# Fitting a nanobody to a charged helix of a DUF4160 protein

A protein surface rich in charged side chains is already well served by water. A binder must pay for the water it displaces, either by pairing those charges or by covering the nonpolar carbon among them. This is the problem posed by a site on a DUF4160 domain-containing protein from the Agrobacterium tumefaciens complex, where arginines and glutamates share a helix with small hydrophobic residues. All structures and outcomes here come from computational prediction, and real binding may differ.

Target sequence: MVALLRQHGMRFVIYTADHEPPHAHVYGEGEARIDLVSLGVLTQGGMSDRDVRRAVAVIEENRMLFVQTWRQYHG

Starting nanobody: QVQLQESGGGLVQPGGSLRLSCTASESSDSIREVGWYRQISGKERELVARILRISGITDYSDSVKGRFTITRDNTKNTVYLQMNSLKRGDTAVYYCNAFILEGDSDEDIWGQGTQVTVSS

Modelled complex:
């Protein structure tokens, strides 16, 4: 896995062995998987809606970093 | 402080169209998302549509996909919700929301709401 960022008490991670679509994993008071193209929430387990909104904002602001990291490991 | 003003609600027959407007009192880089929520009588407020500030990416609830379109005009600090093919189940108070994220803090700013009534 590659840990890209830590913000708002959450860790933002890309796994080097993972499946399409391009997505990030976010870990905090629960977990979420967020699509890097649509910025939609793929899964949300135990993470508050507010933390998900924070996570989407962080990924959007840093979208180039997340997408480039995904492509580095997944092509 | 950012304030939101909604307009465009009203009474319309099933199959009709309305366009809601939400104007922010000022622009701000801290506004990360603008969206429309609705509250159907007796239910909790639910997301209808949102648009992200940086990317302009939109997201819609399943119940409105293909019928509603969210757009923005940054020169007017205004976000629009075009509502087509309205159904009686779309009857609700529609609220504009701005999600503000600055540093480690966040805040929701809400408008006062505008009534949409779909009835024959």
């Amino acid at each position: 896995m590659v840990a890209l960022l830590r913000q708002h008490g959450m860790r933002f991670v890309i796994y080097t062995a993972d499946h399409e679509p391009p997505h990030a994993h976010v870990y905090g008071e629960g977990e979420a998987r967020i699509d890097l193209v649509s910025l939609g929430v793929l899964t949300q387990g135990g993470m508050s809606d507010r933390d998900v909104r924070r996570a989407v904002a962080v990924i959007e602001e840093n979208r180039m970093l997340f997408v480039q990291t995904w492509r580095q490991y997944h092509g | 402080q950012v304030q939101l003003q909604e307009s465009g609600g009203g009474l319309v027959q099933p199959g009709g169209s309305l366009r809601l407007s939400c104007t922010a009192s000022e622009s701000s880089d801290s506004i990360r998302e603008v969206g429309w929520y609705r509250q159907i009588s007796g239910k909790e407020r639910e997301l209808v549509a949102r648009i992200l500030r940086i990317s302009g990416i939109t997201d819609y609830s399943d119940s409105v996909k293909g019928r509603f379109t969210i757009t923005r005009d940054n020169t007017k600090n205004t976000v629009y919700l075009q509502m087509n093919s309205l159904k009686r189940g779309d009857t609700a108070v529609y609220y504009c929301n701005a999600f503000i994220l600055e540093g480690d803090s966040d805040e929701d700013i809400w408008g006062q709401g505008t009534q949409v009534t779909v009835s024959s």

Numbering runs sequentially along each chain, not by an antibody scheme. Mutations always belong to the binder, and target residues are marked as such.

The target helix carries R50, R53 and R54, then V56 and A57, then E60 and E61; nearby target loops supply H8, S38 and L39. The nanobody's CDR3 faces the arginines, CDR2 faces target L39 and E60, and CDR1 lies against the helix between them. Each trial alters the baseline, the best design so far, and is compared with it.

## The charged rim and CDR3

Trial 1, R32K + D108L, is predicted to be neutral. Lysine keeps the contact with target A57 and the salt bridge to target E61, so either positive side chain appears to serve. Leucine gives up the salt bridges from D108 to target R50 and R53, while binder D104 gains hydrogen bonds to target H8 and the backbone of target R54, which may compensate. The baseline stays.

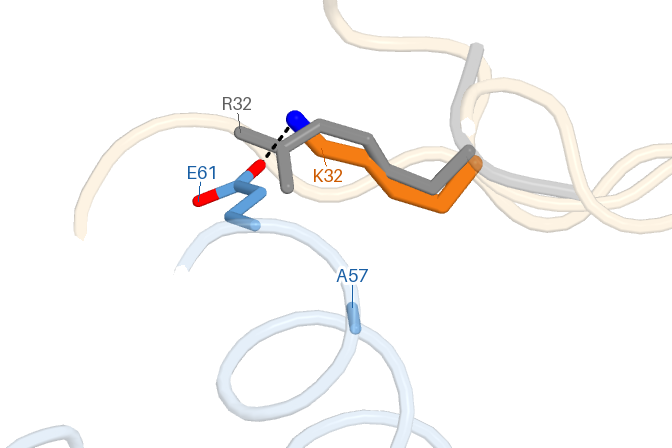
R32K beside target A57 and E61, with the old side chain in gray, the new one in orange and target residues in blue. Throughout, dashed lines are the polar contacts of just the one model drawn; only those that persist from model to model count as bonds in the text.

With R50S + D108F in trial 2, predicted binding is again unchanged. Binder R50 only grazes target L39, so serine has little contact to lose. Phenylalanine lies against target R50 and R53 in place of the salt bridges, and binder D104 gains the same hydrogen bonds as before. A negative charge at 108 seems dispensable in this setting, but neither mutation is kept.

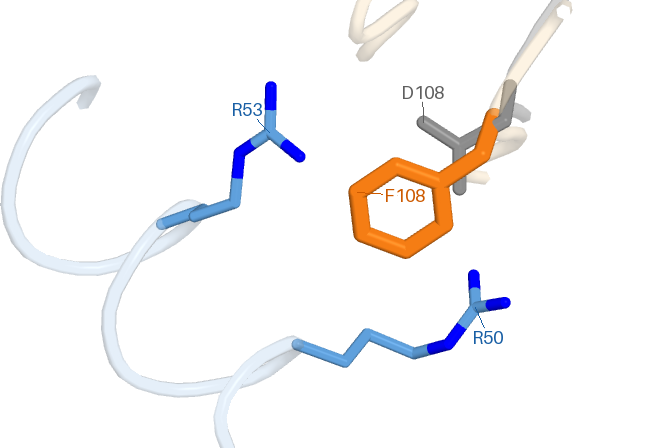
D108F with target R50 and R53.

Trial 3 introduces L101M + D104S, and predicted binding is improved. Methionine keeps leucine's contacts with target H8 and R54 and also reaches target A57, plausibly because its unbranched chain is longer and more flexible. Position 104 only brushes target H8 before and after, and binder D106 loses some packing against target R50. The added reach is a likely explanation, though the mutations are not tested separately. Both enter the baseline.

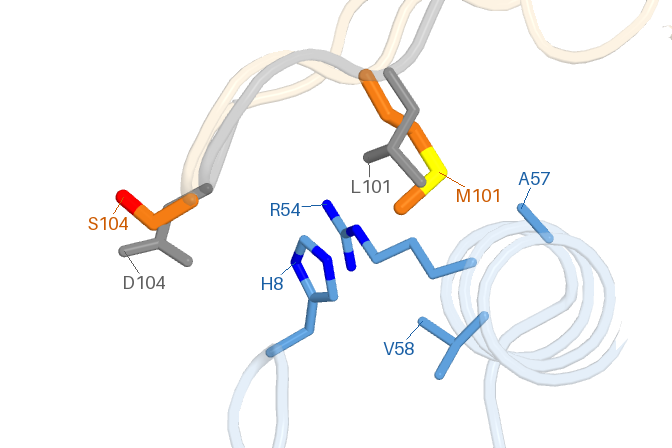
L101M + D104S with target H8, R54, A57 and V58.

## The helix face and the L39 patch

In trial 4, I54L + S104T is predicted to be neutral. Leucine, like isoleucine, rests against target E60 and E61 and keeps the backbone hydrogen bond to target E60, a bond that needs no particular side chain. Threonine remains marginal to target H8. The baseline is retained.

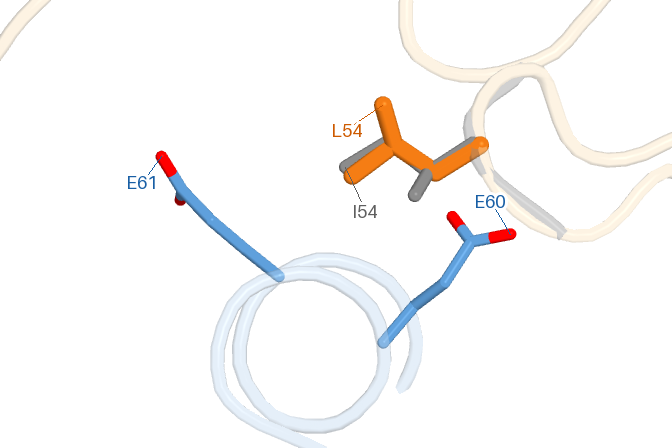
I54L with target E60 and E61.

For trial 5, R32N + F99S, predicted binding is sharply reduced, and the model cannot place the binder with confidence. In the baseline, R32 pairs with target E61 and hydrogen-bonds to the backbone of target A57, while F99 lies against target R53 and R54. Asparagine lacks the charge and reach of arginine, and serine cannot cover arginine side chains as a ring does. Either loss could be responsible, and the pair is discarded.

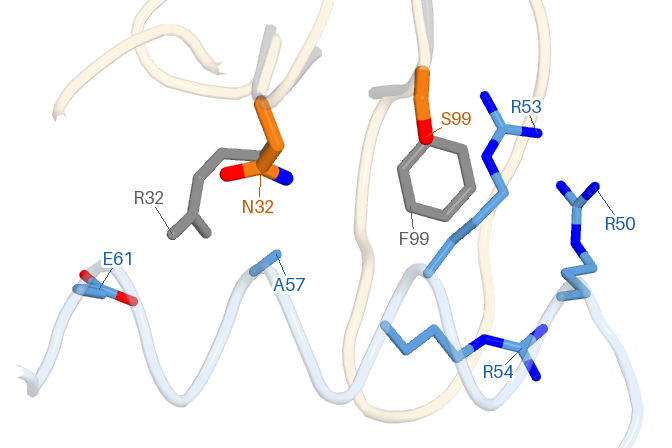
R32N + F99S laid onto the earlier design's pose, with target R50, R53, R54, A57 and E61.

Trial 6, L52K + F99Y, is predicted to be strongly deleterious, with no reliable binding arrangement. Binder L52 normally sits among target L39, V56 and E60. Lysine would bring a charge into this largely nonpolar patch, a cost that the neighbouring glutamate may not repay. Tyrosine keeps the ring at 99 but adds a hydroxyl that needs room and a partner. Their separate effects are unknown, and neither is kept.

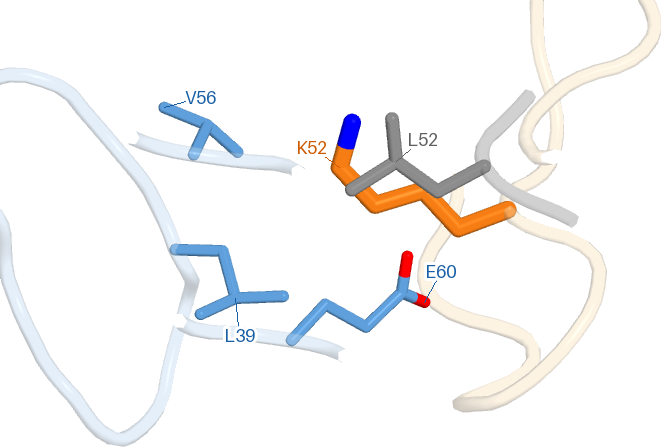
L52K with target L39, V56 and E60.

R53K + I57V leaves predicted binding unchanged in trial 7. Binder position 53 stays positive and makes only glancing contact with target E60. Valine loses isoleucine's contact with target S38 but still meets target L39, suggesting that the hydrophobic contact with the leucine matters more. The baseline stays.

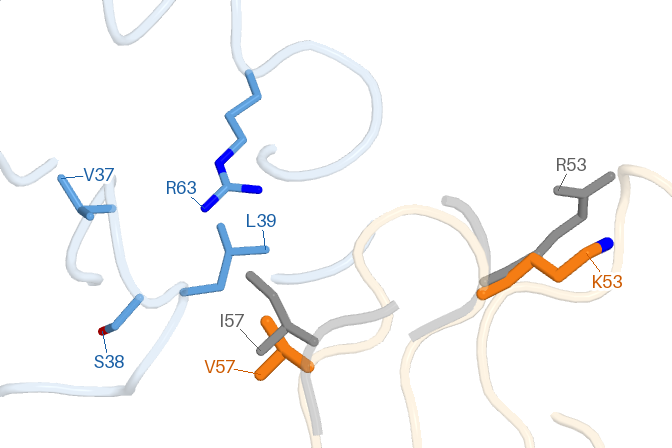
R53K + I57V with target V37, S38, L39 and R63.

Trial 8 combines I57N + D106Y, and predicted binding is greatly reduced. No dependable pose emerges. Unlike valine, asparagine would offer target L39 a polar amide, while tyrosine removes the charge with which D106 bridges target R50 and R54. Two separate parts of the interface are disturbed at once, so the cost cannot be assigned. Both mutations are dropped.

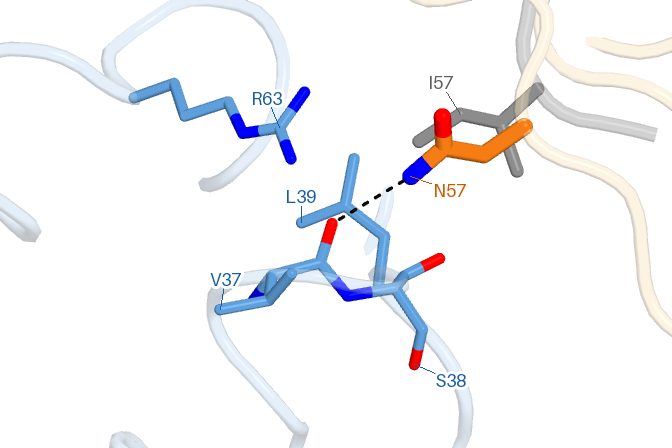
I57N with target V37, S38, L39 and R63.

In trial 9, L52F + G56V is predicted to be deleterious. Phenylalanine touches the same target residues as leucine, L39, V56 and E60, and binder position 56 stays at the fringe of target E60, so the contacts do not explain the decline. The ring may fit less well, or valine may strain a turn that relies on glycine's backbone freedom. Neither is kept.

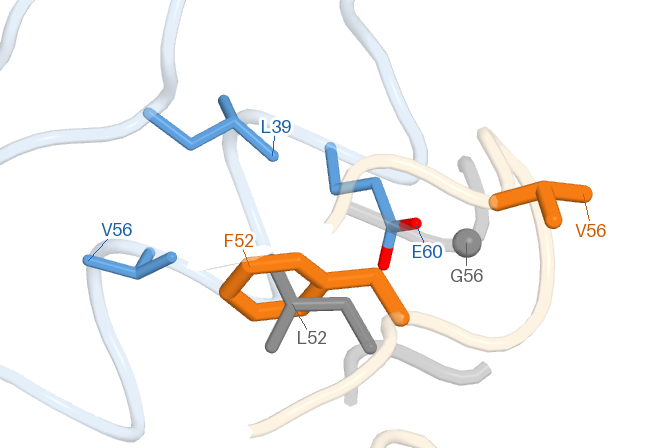
L52F + G56V with target L39, V56 and E60.

## Around the arginine cluster

Trial 10, F99P + D106Q, is predicted to be strongly deleterious and leaves the binder's position uncertain. Proline removes the ring lying against target R53 and R54 and constrains the backbone. Glutamine can form hydrogen bonds but cannot replace the salt bridges to target R50 and R54. Both changes plausibly undermine the hold on the arginines, and the baseline stands.

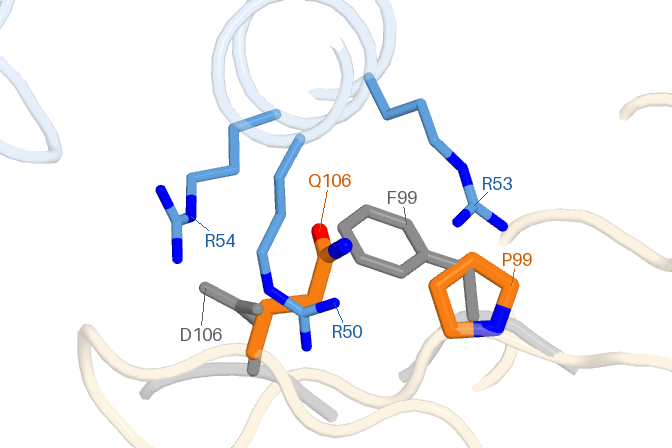
F99P + D106Q laid onto the earlier design's pose, with target R50, R53 and R54.

With M101G + D108G in trial 11, predicted binding is severely reduced, and no convincing complex forms in the model. The glycines remove the methionine spanning target H8, R54 and A57 and the aspartate paired with target R50 and R53. Because leucine and phenylalanine are tolerated at 108 in earlier trials, suspicion falls on the lost methionine, although two glycines could also make CDR3 too flexible. The pair is rejected.

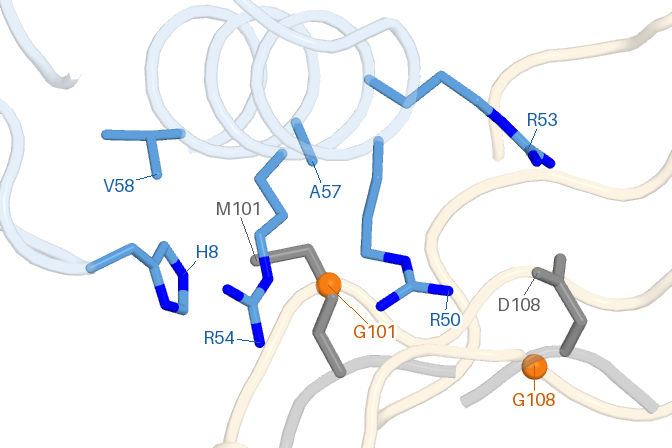
M101G + D108G with target H8, R50, R53, R54, A57 and V58.

Trial 12 makes L52H + G103V, and predicted binding is reduced. Histidine still touches target L39 and E60 but loses target V56, consistent with a polar ring suiting this patch less well than leucine. Position 103 only skims target H8 with either residue, though replacing glycine may affect the loop's shape. The baseline is kept.

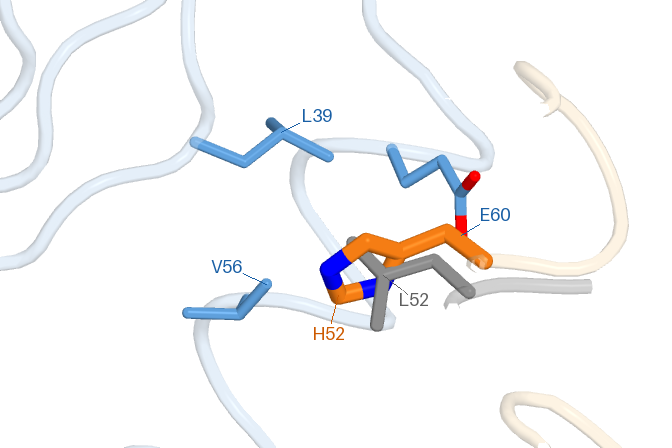
L52H with target L39, V56 and E60.

M101F + E107W, in trial 13, is predicted to be deleterious. Phenylalanine retains the contacts with target H8, R54 and A57 and adds target V58, so touching more residues is no guarantee of a better design. A rigid ring may fit less comfortably than methionine. Alternatively, although position 107 hardly meets target R50, losing its negative charge near the arginines may be costly. Neither mutation goes forward.

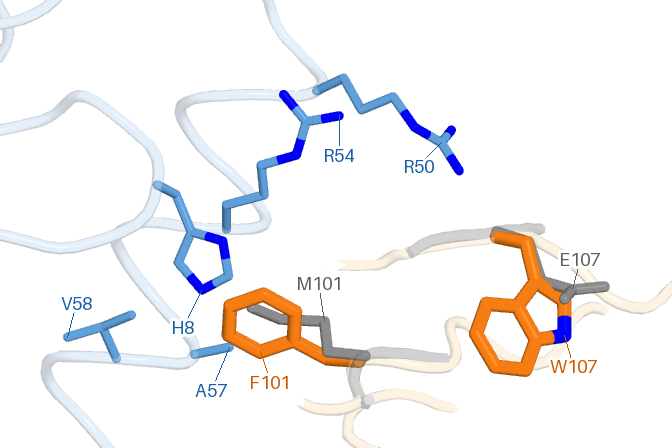
M101F + E107W with target H8, R50, R54, A57 and V58.

## The CDR2 turn and its neighbours

In trial 14, L52M + G56H reduces predicted binding. Methionine touches target V56 and E60 but loses target L39, and renewed packing between binder D106 and target R50 does not make up the difference. Histidine at 56 remains peripheral. Branched leucine may span this patch best, although, as in trial 9, the loss of binder G56 could contribute. The baseline stays.

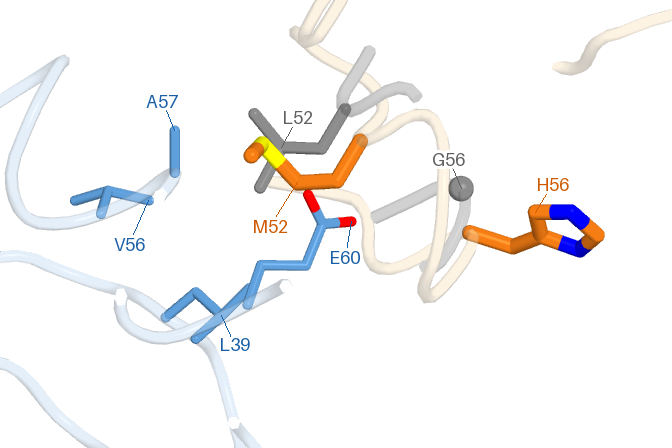
L52M + G56H with target L39, V56, A57 and E60.

Trial 15, S55L + D106M, is predicted to be deleterious, and the pose becomes uncertain. Binder S55 hydrogen-bonds to target E60 through both its backbone and its hydroxyl, and leucine has no hydroxyl to offer. Methionine cannot form salt bridges with target R50 and R54. Every replacement of D106 tried accompanies a decline, though always alongside another mutation. This pair is also set aside.

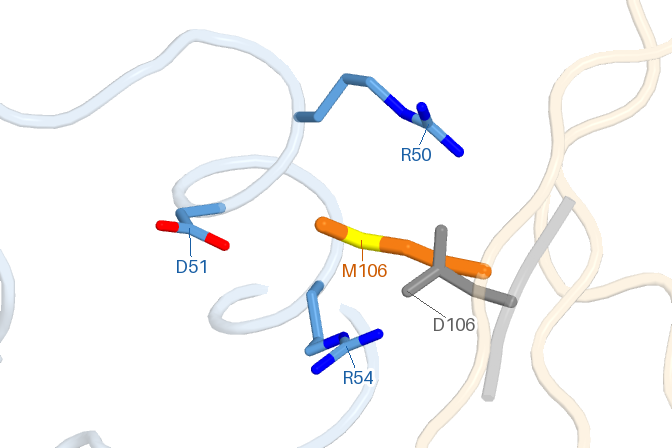
D106M with target R50, D51 and R54.

For S55P + I57R in trial 16, predicted binding is reduced. Proline has neither a hydroxyl nor a backbone NH, and it loses the hydrogen bonds to target E60, lying instead against target S38 and L39. The arginine at 57 moves from those residues to target G40. Binder L52 loses contact with target E60, and binder I54 with target E61. Binder R32 and R53 gain salt bridges to target E60, but these apparently cannot repay the displacement of CDR2. Neither mutation is kept.

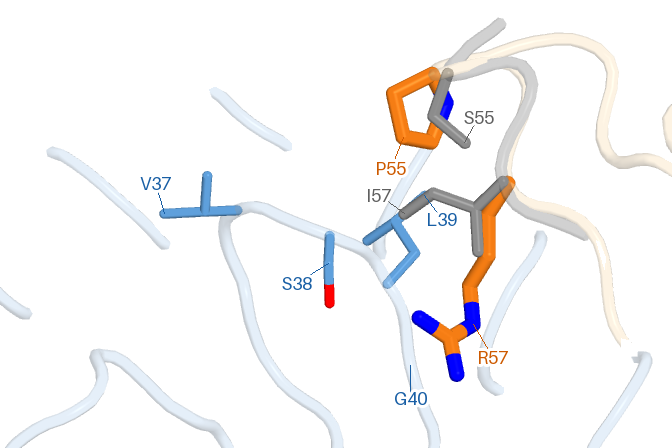
S55P + I57R, with the old binder laid onto the new pose, beside target V37, S38, L39 and G40.

## CDR1 opposite target R53

Trial 17, E33I + S104T, is predicted to be strongly beneficial. Isoleucine trades a salt bridge with target R53 for packing against the same residue. Binder N97 loses its hydrogen bond to that arginine, while binder R50 gains one to the backbone of target L39. Threonine still only brushes target H8 and is part of the neutral pair in trial 4, which points to E33I as the likely cause. Arginine has a long nonpolar stem, and covering it may pay better than stripping water from a glutamate to pair with its tip. Both mutations join the baseline.

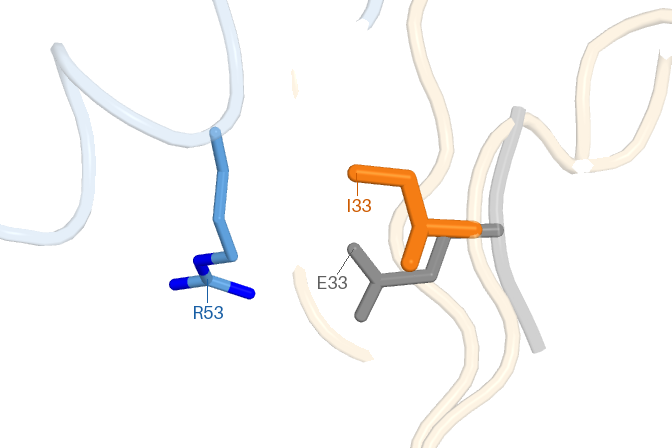
E33I with target R53.

With I33F + R53E in trial 18, predicted binding is greatly reduced. Phenylalanine reaches target V56 and A57 as well as target R53, but binder L52 loses target V56, and binder R32 and R50 lose their hydrogen bonds to the target backbone. The ring may be crowding its neighbours. Binder position 53 still makes little contact, yet its new negative charge could be repelled by target E60. Neither mutation is adopted.

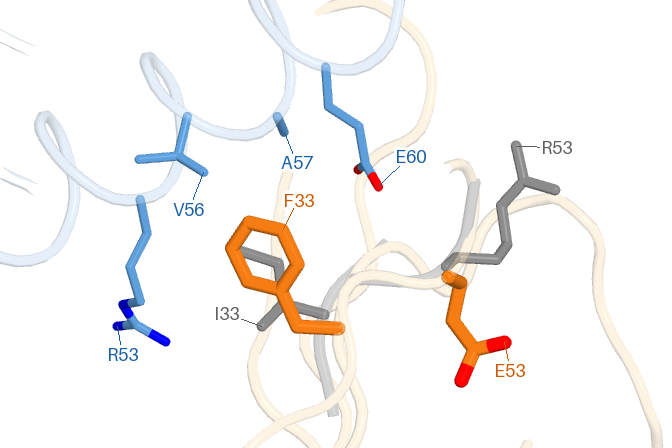
I33F + R53E with target R53, V56, A57 and E60.

## What this target wants

The best design comes from trial 17. It differs from the start by E33I + L101M + D104T, and its predicted binding is greatly improved, with a confidently modelled interface.

Final nanobody: QVQLQESGGGLVQPGGSLRLSCTASESSDSIRIVGWYRQISGKERELVARILRISGITDYSDSVKGRFTITRDNTKNTVYLQMNSLKRGDTAVYYCNAFIMEGTSDEDIWGQGTQVTVSS

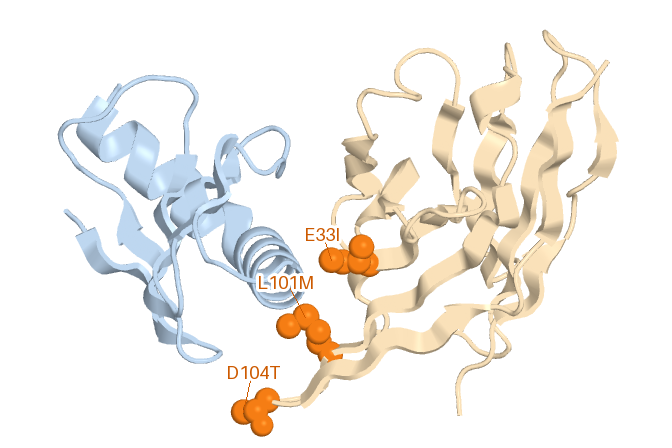
The whole final complex, with the target in pale blue, the binder in pale orange and the side chains that differ from the start as orange spheres.

Because the mutations come in pairs, preferences at single positions remain inferences. Around the target's arginines, the predictions favor nonpolar cover combined with a well-placed negative charge: isoleucine at binder position 33, phenylalanine at 99, flexible methionine at 101 and aspartate at 106. Binder D108 also forms salt bridges, but appears replaceable by a sizeable hydrophobic residue.

At the target's acidic end, the predictions favor a long positive side chain at binder position 32 for target E61, isoleucine or leucine at 54, and serine at 55 to hydrogen-bond with target E60. The patch around target L39 is best met by leucine at 52 and a branched hydrophobic residue at 57, with binder R50 reaching the target backbone.

The predictions argue against polar or charged residues at binder positions 52 and 57, larger rings at 33, 52 and 101, and removing the side chains at 99 or 101 or the charge at 106. They also favor keeping binder G56 and G103 and a positive residue at 53. Overall, this target appears to reward a close fit more than added bulk or additional salt bridges.